Client: What is the starting design, and how does it sit on its target?

The target, a bacterial tail assembly chaperone: MCESLGTEPLESEIPVDYEDLPVDAQEALQIYNKLRDEWDGFNGVYLGKNYAGILDIFTILDVPVEDRRTLFDLINMIDRHRMKALAEEREARKSQK

The starting minibinder: SKERLLRFAEKAKKKAPGDPEIVSMVDDLLDIAEKSDDGDDKAEIYFRLFMLLFYMFSQTGDPDFFKKNLKEILKKLR

Predicted starting complex, target first:
């Protein structure tokens, strides 16, 4: 069904300009994507990102200590957003029968 | 320094036409930003959170997460 042929245009989805974000918000998105996802595989529940090793990532990237709180708060907001989105998808699937 | 915030706020109001709660909250945010001093480091964190919050709203179309967290941002700024 979903082969590459008749399916078009992901690019018609309009992200707000990523480049317009402040640089630390851009970095938050990049670091967020490097964190490992956690699942309760038994119940199919997304548990969010695993923050183990985030201090190591900050250290490797030479993130100044004074910037880490802001960066962590940005990452956490992305994480909470994804958790809500997947929880709503799960609830919608349960209602279908 | 606040030009980016203004651009994001205008996009937020256009993204949710006819939602007076979003328009009202964004206008409140802009009023706070106009009155805040440039050296207010606490306020700057919340403006960054707003811009990221709107970015995620623009990607997913989820107004409930956007509105809930914008209310929290406004509570912290006030």
């Amino acid at each position: 069904m979903c082969e590459s042929l008749g399916t078009e245009p992901l690019e018609s989805e309009i992200p707000v300009d990523y480049e317009d974000l402040p640089v630390d918000a851009q970095e938050a998105l990049q670091i967020y994507n490097k964190l490992r996802d956690e699942w309760d595989g038994f119940n199919g529940v997304y548990l969010g990102k695993n923050y183990a090793g985030i201090l190591d990532i900050f250290t490797i990237l030479d993130v100044p200590v004074e910037d880490r709180r802001t960066l962590f708060d940005l990452i956490n907001m992305i994480d909470r957003h994804r958790m809500k989105a997947l929880a709503e998808e799960r609830e919608a699937r349960k209602s279908q029968k | 320094s606040k030009e980016r915030l203004l651009r994001f706020a205008e996009k937020a109001k256009k993204k949710a036409p006819g939602d007076p709660e979003i328009v009202s909250m964004v206008d409140d945010l802009l009023d706070i930003a106009e009155k805040s001093d440039d050296g207010d480091d606490k306020a700057e964190i919340y403006f960054r959170l707003f811009m990221l919050l709107f970015y995620m709203f623009s990607q997913t179309g989820d107004p409930d997460f956007f509105k809930k967290n914008l209310k929290e941002i406004l509570k912290k700024l006030r």

Consultant: All structures and outcomes here are computed, not measured. The binder's helix 3 lies across the target's Leu29, Leu74, Met77 and Ile78. Helix 1 meets the target loop from Val16 to Pro22, and helix 4 rests against the target's Arg80, His81 and Lys84. Each design mutates the reference, the best binder so far, and is compared with it.

Client: Take I45K in helix 3, where Ile45 only grazes target Thr70.

Consultant: It is predicted to impair binding. Lys45 packs against Thr70 and forms a salt bridge with target Asp73, so the contacts alone don't explain the loss.

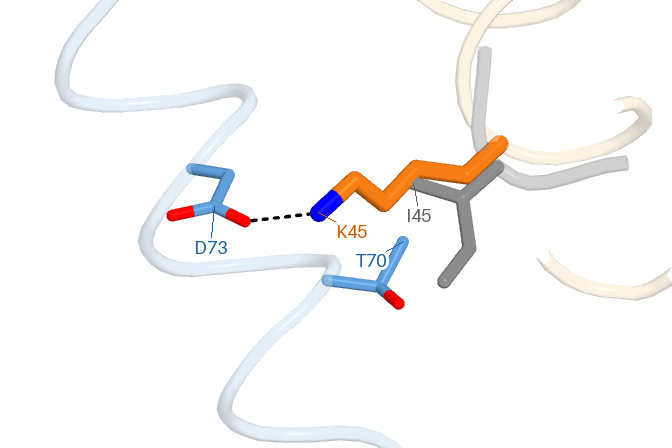
I45K beside target Thr70 and Asp73, with the old side chain gray, the new one orange and target residues blue. Only one of the repeated predictions is pictured each time, with dashes for its possible hydrogen bonds; the discussion ignores those that don't recur across predictions.

Client: What about R48I? Arg48, in helix 3, lies against target Pro22 and Asp24, forming a salt bridge with the latter.

Consultant: Predicted affinity rises sharply, and this becomes the reference. Ile48 gives up the bridge, keeps Pro22 and reaches target Leu74, while binder Leu52 picks up target Met77. A compact hydrophobic side chain probably suits this greasy spot better than a long charged one.

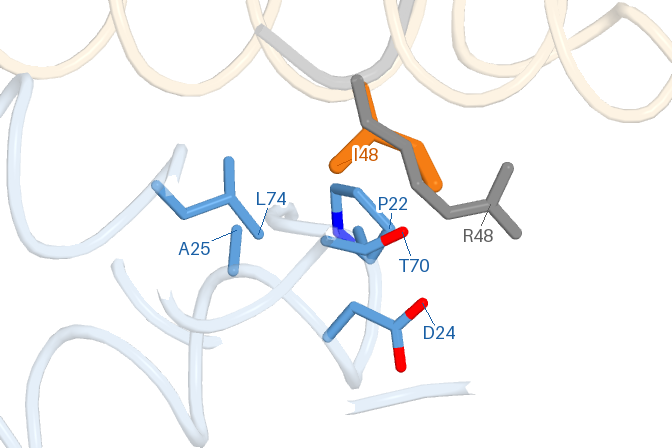
R48I with target Pro22, Asp24 and Leu74.

Client: And D62N? The loop residue Asp62 pairs with target Lys84 but sits near the like-charged Glu88.

Consultant: That brings a large predicted loss. Asn62 hydrogen-bonds to Glu88, but the salt bridge goes, as does binder Leu52's contact with target Met77. The attraction to Lys84 apparently outweighs any repulsion from Glu88.

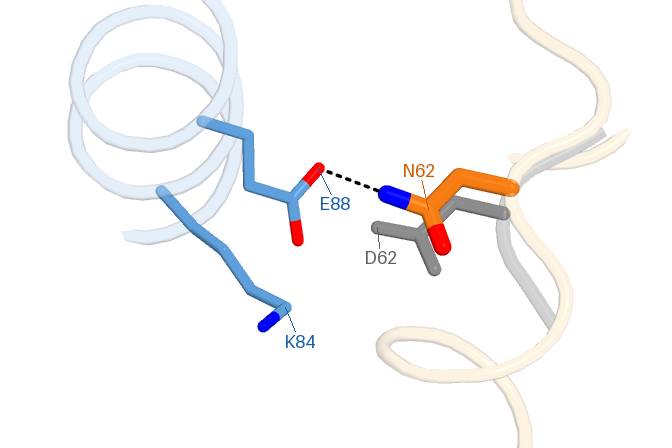
D62N with target Lys84 and Glu88.

Client: M56L changes a helix 3 residue touching target Met77, Ile78 and His81.

Consultant: The modelled interface improves, so Leu56 joins Ile48 in the reference. Its partners are the same. Leucine is less flexible than methionine and may pay less to settle into place.

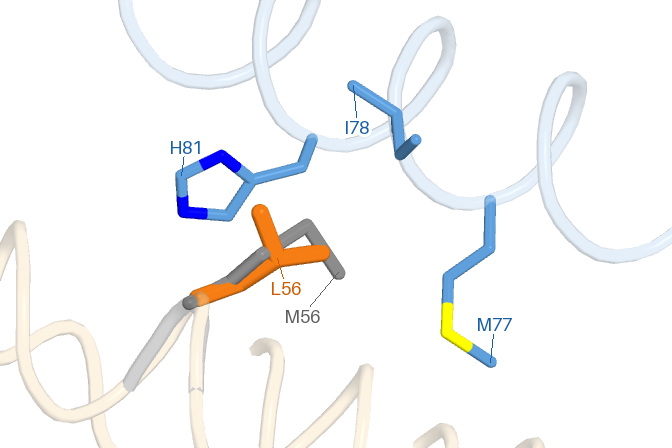
M56L with target Met77, Ile78 and His81.

Client: How does R4K fare? In helix 1, Arg4 hydrogen-bonds to the backbone of target Asp20 and touches Pro22.

Consultant: Predicted affinity holds about level, and the reference stays. Lys4 preserves both interactions and also packs against Asp20, so either residue seems able to serve.

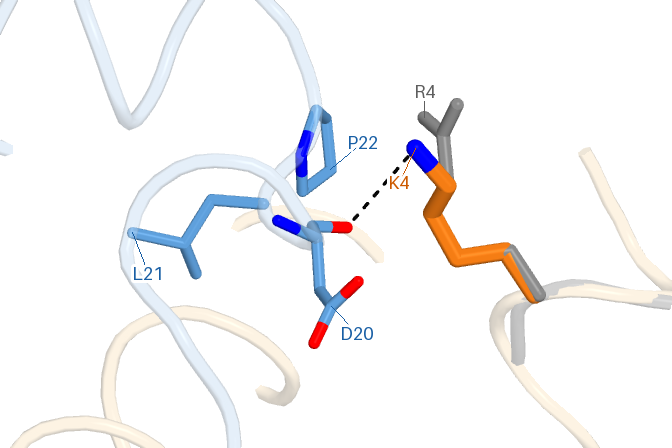
R4K with target Asp20, Leu21 and Pro22.

Client: Suppose I45V, L49I, Q59R and N69V come together. On the target, Ile45 now touches Thr70, Leu49 meets Leu74 and Met77, Gln59 brushes Val16, and Asn69 hydrogen-bonds to Arg80.

Consultant: The modelled interface is no better or worse overall, so none is kept. Val45 and Ile49 retain the same partners, Arg59 bonds to Val16's backbone, and Val69 trades its hydrogen bond for packing on Met77. Gains and losses may cancel.

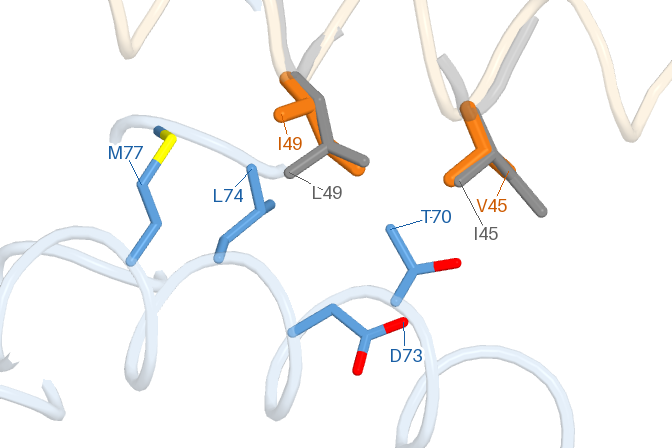
L49I and I45V with target Thr70, Asp73, Leu74 and Met77.

Client: What of R4K, K11L, I45K and L49M? Arg4 holds target Asp20 and Pro22, Lys11 skims Ile14 through Val16, Ile45 touches Thr70, and Leu49 meets Leu74 and Met77.

Consultant: This set is predicted to boost binding, and all four enter the reference. Lys4 keeps the Asp20 bond, Leu11 scarcely reaches Val16, and Met49 packs on Leu74. Lys45 bridges to Asp73, though close to the target's positive Arg69. Binder Tyr55 gains target Asp17 and Tyr18. No single mutation can take the credit. I45K alone was a predicted loss in the starting design, so its effect may depend on its neighbours, or the others may compensate.

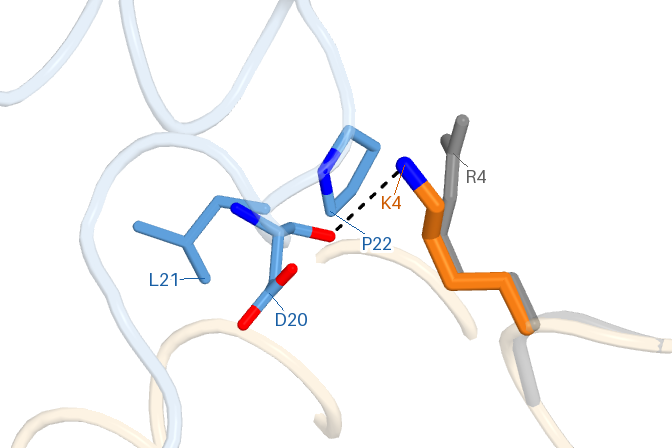
R4K with target Asp20, Leu21 and Pro22.

Client: Consider F8H, S58A, F65R and N69Q. Phe8 covers target Val16, Asp20 and Leu21, and Ser58 grazes Val16. In helix 4, Phe65 spans target Met77, Arg80, His81 and Lys84, while Asn69 bonds to Arg80.

Consultant: The modelled interface deteriorates badly. His8 retains only Asp20, and Ala58 meets Pro15 and Val16. Arg65 shifts toward Ala85 and bridges to Glu88, while Gln69 bonds to His81. The new polar links probably cannot replace the lost aromatic packing, though the mutations' effects can't be separated.

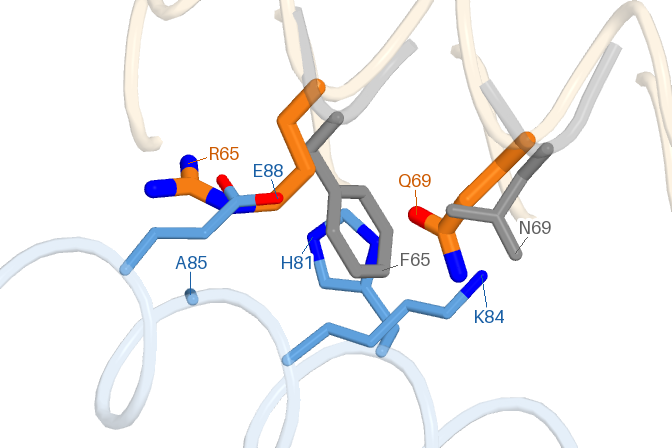
F65R and N69Q with target His81, Lys84, Ala85 and Glu88, the old binder laid onto the new pose.

Client: Does K14W matter? Lys14, in helix 1, has no lasting contact with the target.

Consultant: Predicted binding is essentially unchanged, and Lys14 stays. Trp14 reaches target Ser12, but a small polar residue at the periphery probably offers the ring little to bury.

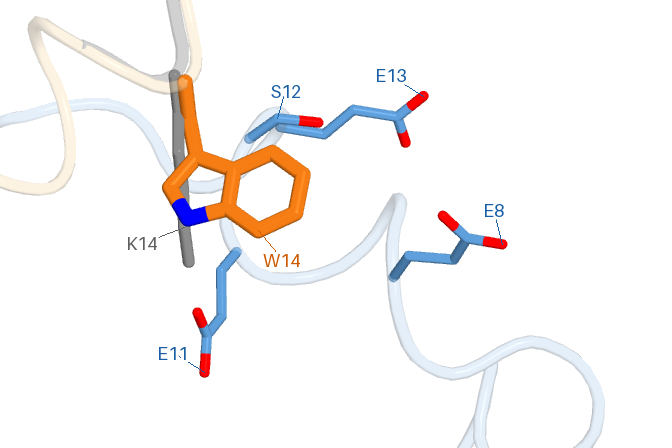
K14W with target Glu8, Glu11, Ser12 and Glu13.

Client: And F8M, replacing the ring over target Val16, Asp20 and Leu21?

Consultant: There is no clear predicted gain or loss, so Phe8 remains. Met8 touches only Asp20, and binder Lys4 loses its hydrogen bond. These helix 1 contacts seem to contribute less than their appearance suggests.

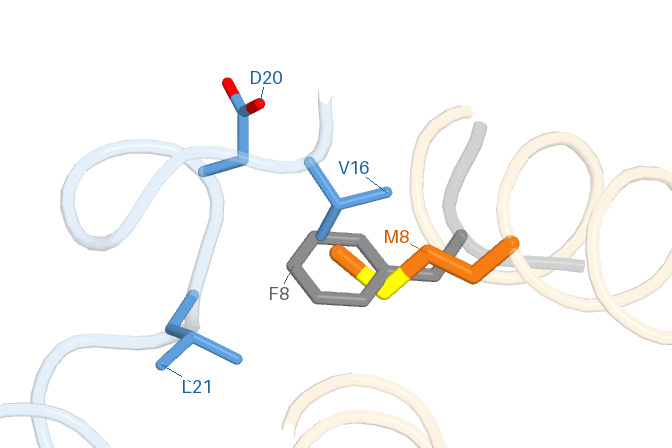
F8M with target Val16, Asp20 and Leu21.

Client: K4S shortens the side chain that bonds to target Asp20's backbone.

Consultant: Predicted affinity is much the same, and the reference stands. Ser4 makes no stable contact, which suggests that bond is dispensable.

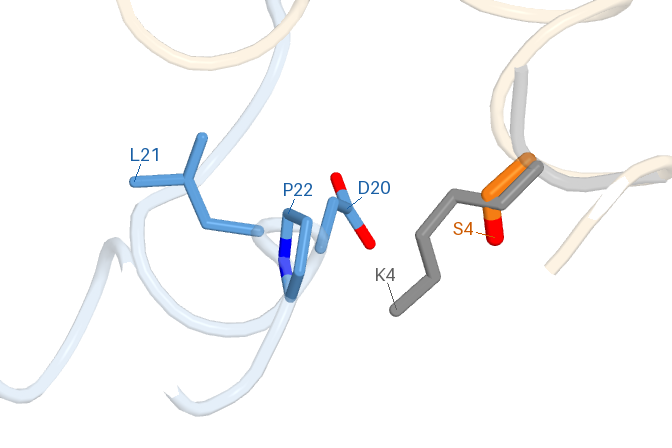
K4S with target Asp20, Leu21 and Pro22.

Client: How about R7Y, K45S, F65L and N69Q? Arg7 and Lys45 form salt bridges with target Asp20 and Asp73, respectively. Phe65 spans target Met77 to Lys84, and Asn69 bonds to Arg80.

Consultant: They are predicted to diminish binding greatly. Tyr7, Ser45 and Gln69 only brush the target, and Leu65 keeps just His81 and Lys84. Binder Asp62 also loses its bridge to Lys84. Weaker packing and missing charge pairs may both contribute.

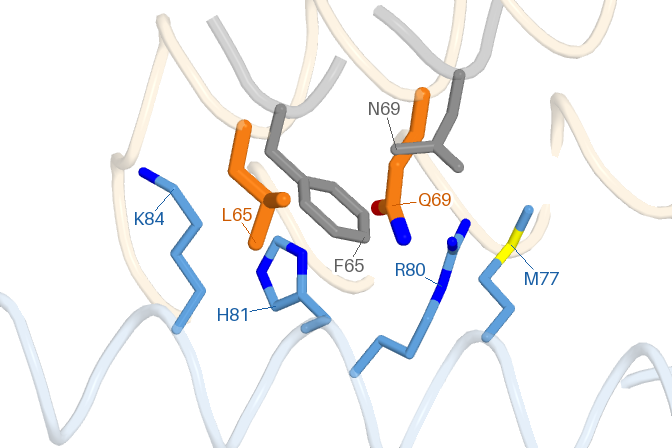
F65L and N69Q with target Met77, Arg80, His81 and Lys84.

Client: Take K4Y, F8M, Y55K and D62G. Lys4 bonds to target Asp20, Phe8 covers the same loop, and Asp62 pairs with Lys84. Tyr55, in helix 3, nestles among target Val16, Asp17, Tyr18, Leu21 and Leu29.

Consultant: Predicted affinity falls steeply, and the binder has no reliable placement from which to read contacts. F8M alone was tolerated. Putting a charge in Tyr55's largely hydrophobic pocket and removing Asp62's bridge are plausible causes, but neither is isolated here.

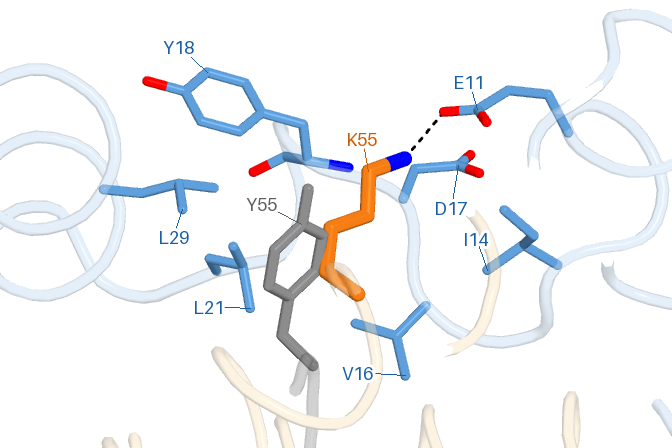
Y55K with target Val16, Asp17, Tyr18, Leu21 and Leu29.

Client: What if Y55F removes only the hydroxyl from that pocket?

Consultant: The modelled interface is about as good, and Tyr55 stays. Phe55 keeps the same partners, so the ring seems to do the work.

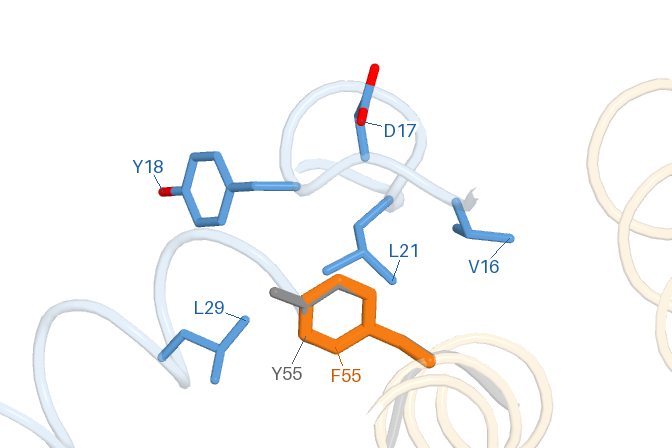
Y55F with target Val16, Asp17, Tyr18, Leu21 and Leu29.

Client: Now R7D, F54Y, L56T and F65Q. Arg7 pairs with target Asp20, Phe54 touches Val16, Leu56 meets Ile78 and His81, and Phe65 spans Met77 to Lys84.

Consultant: The predicted loss is severe, and the model finds no trustworthy binding position. Asp7 might repel Asp20, while Thr56 and Gln65 would bring polar groups into packing sites. Which matters most is unresolved.

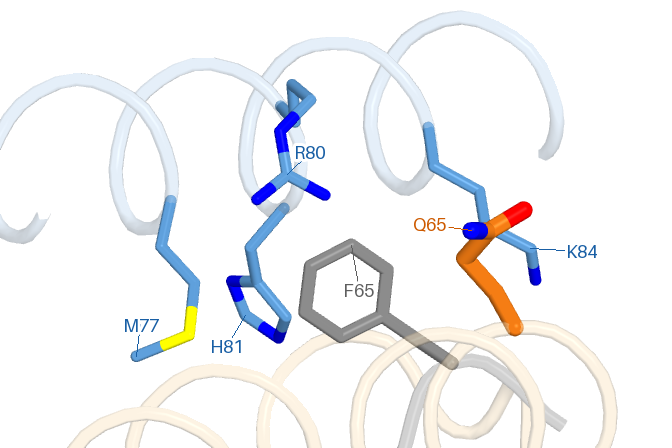
F65Q with target Met77, Arg80, His81 and Lys84, the variant laid onto the earlier design's pose.

Client: And K4R, L52M, L56M and F65N? Lys4 bonds to target Asp20, and Leu52 sits among Ala25, Leu29, Leu74, Met77 and Ile78. Leu56 meets Ile78 and His81, and Phe65 spans Met77 to Lys84.

Consultant: The combination is predicted to impair binding heavily. Arg4 keeps the bond and Met56 the same partners, but Met52 loses Leu74, and Asn65 offers only a hydrogen bond to His81. Binder Asn69 also lets go of Arg80. Losing the Phe65 ring is a likely contributor, as is undoing M56L.

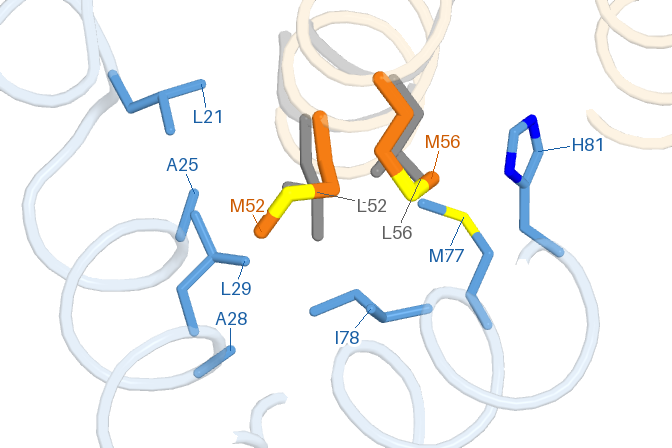
L52M and L56M with target Ala25, Leu29, Met77, Ile78 and His81.

Client: Which design comes out best?

Consultant: The one carrying R4K, K11L, I45K, R48I, L49M and M56L. Its predicted binding is far better than the start's, and its interface is modelled with confidence.

Its sequence: SKEKLLRFAELAKKKAPGDPEIVSMVDDLLDIAEKSDDGDDKAEKYFIMFMLLFYLFSQTGDPDFFKKNLKEILKKLR

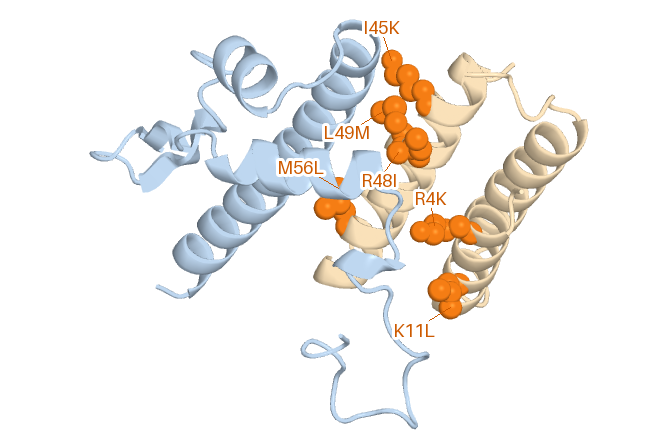
The final complex, with the target pale blue, the binder pale orange and side chains differing from the start as orange spheres.

Client: So what does this target want from a binder?

Consultant: The predictions favor a hydrophobic face on helix 3. That means isoleucine at 48 against target Pro22 and Leu74, and leucine at 56 against Ile78 and His81. Leu52 sits at the centre, though it never changes alone, and either tyrosine or phenylalanine serves at 55.

Beyond that helix, they favor a negative charge at 62 facing target Lys84, and probably phenylalanine at 65. Every design replacing that ring suffers a large predicted loss, though always alongside other mutations. Binder positions 4, 8 and 14 tolerate the single changes tried.

Avoid neutralizing Asp62 or putting polar side chains into the hydrophobic contacts of helices 3 and 4. And don't assume an added salt bridge helps, since the packing around it appears to matter too.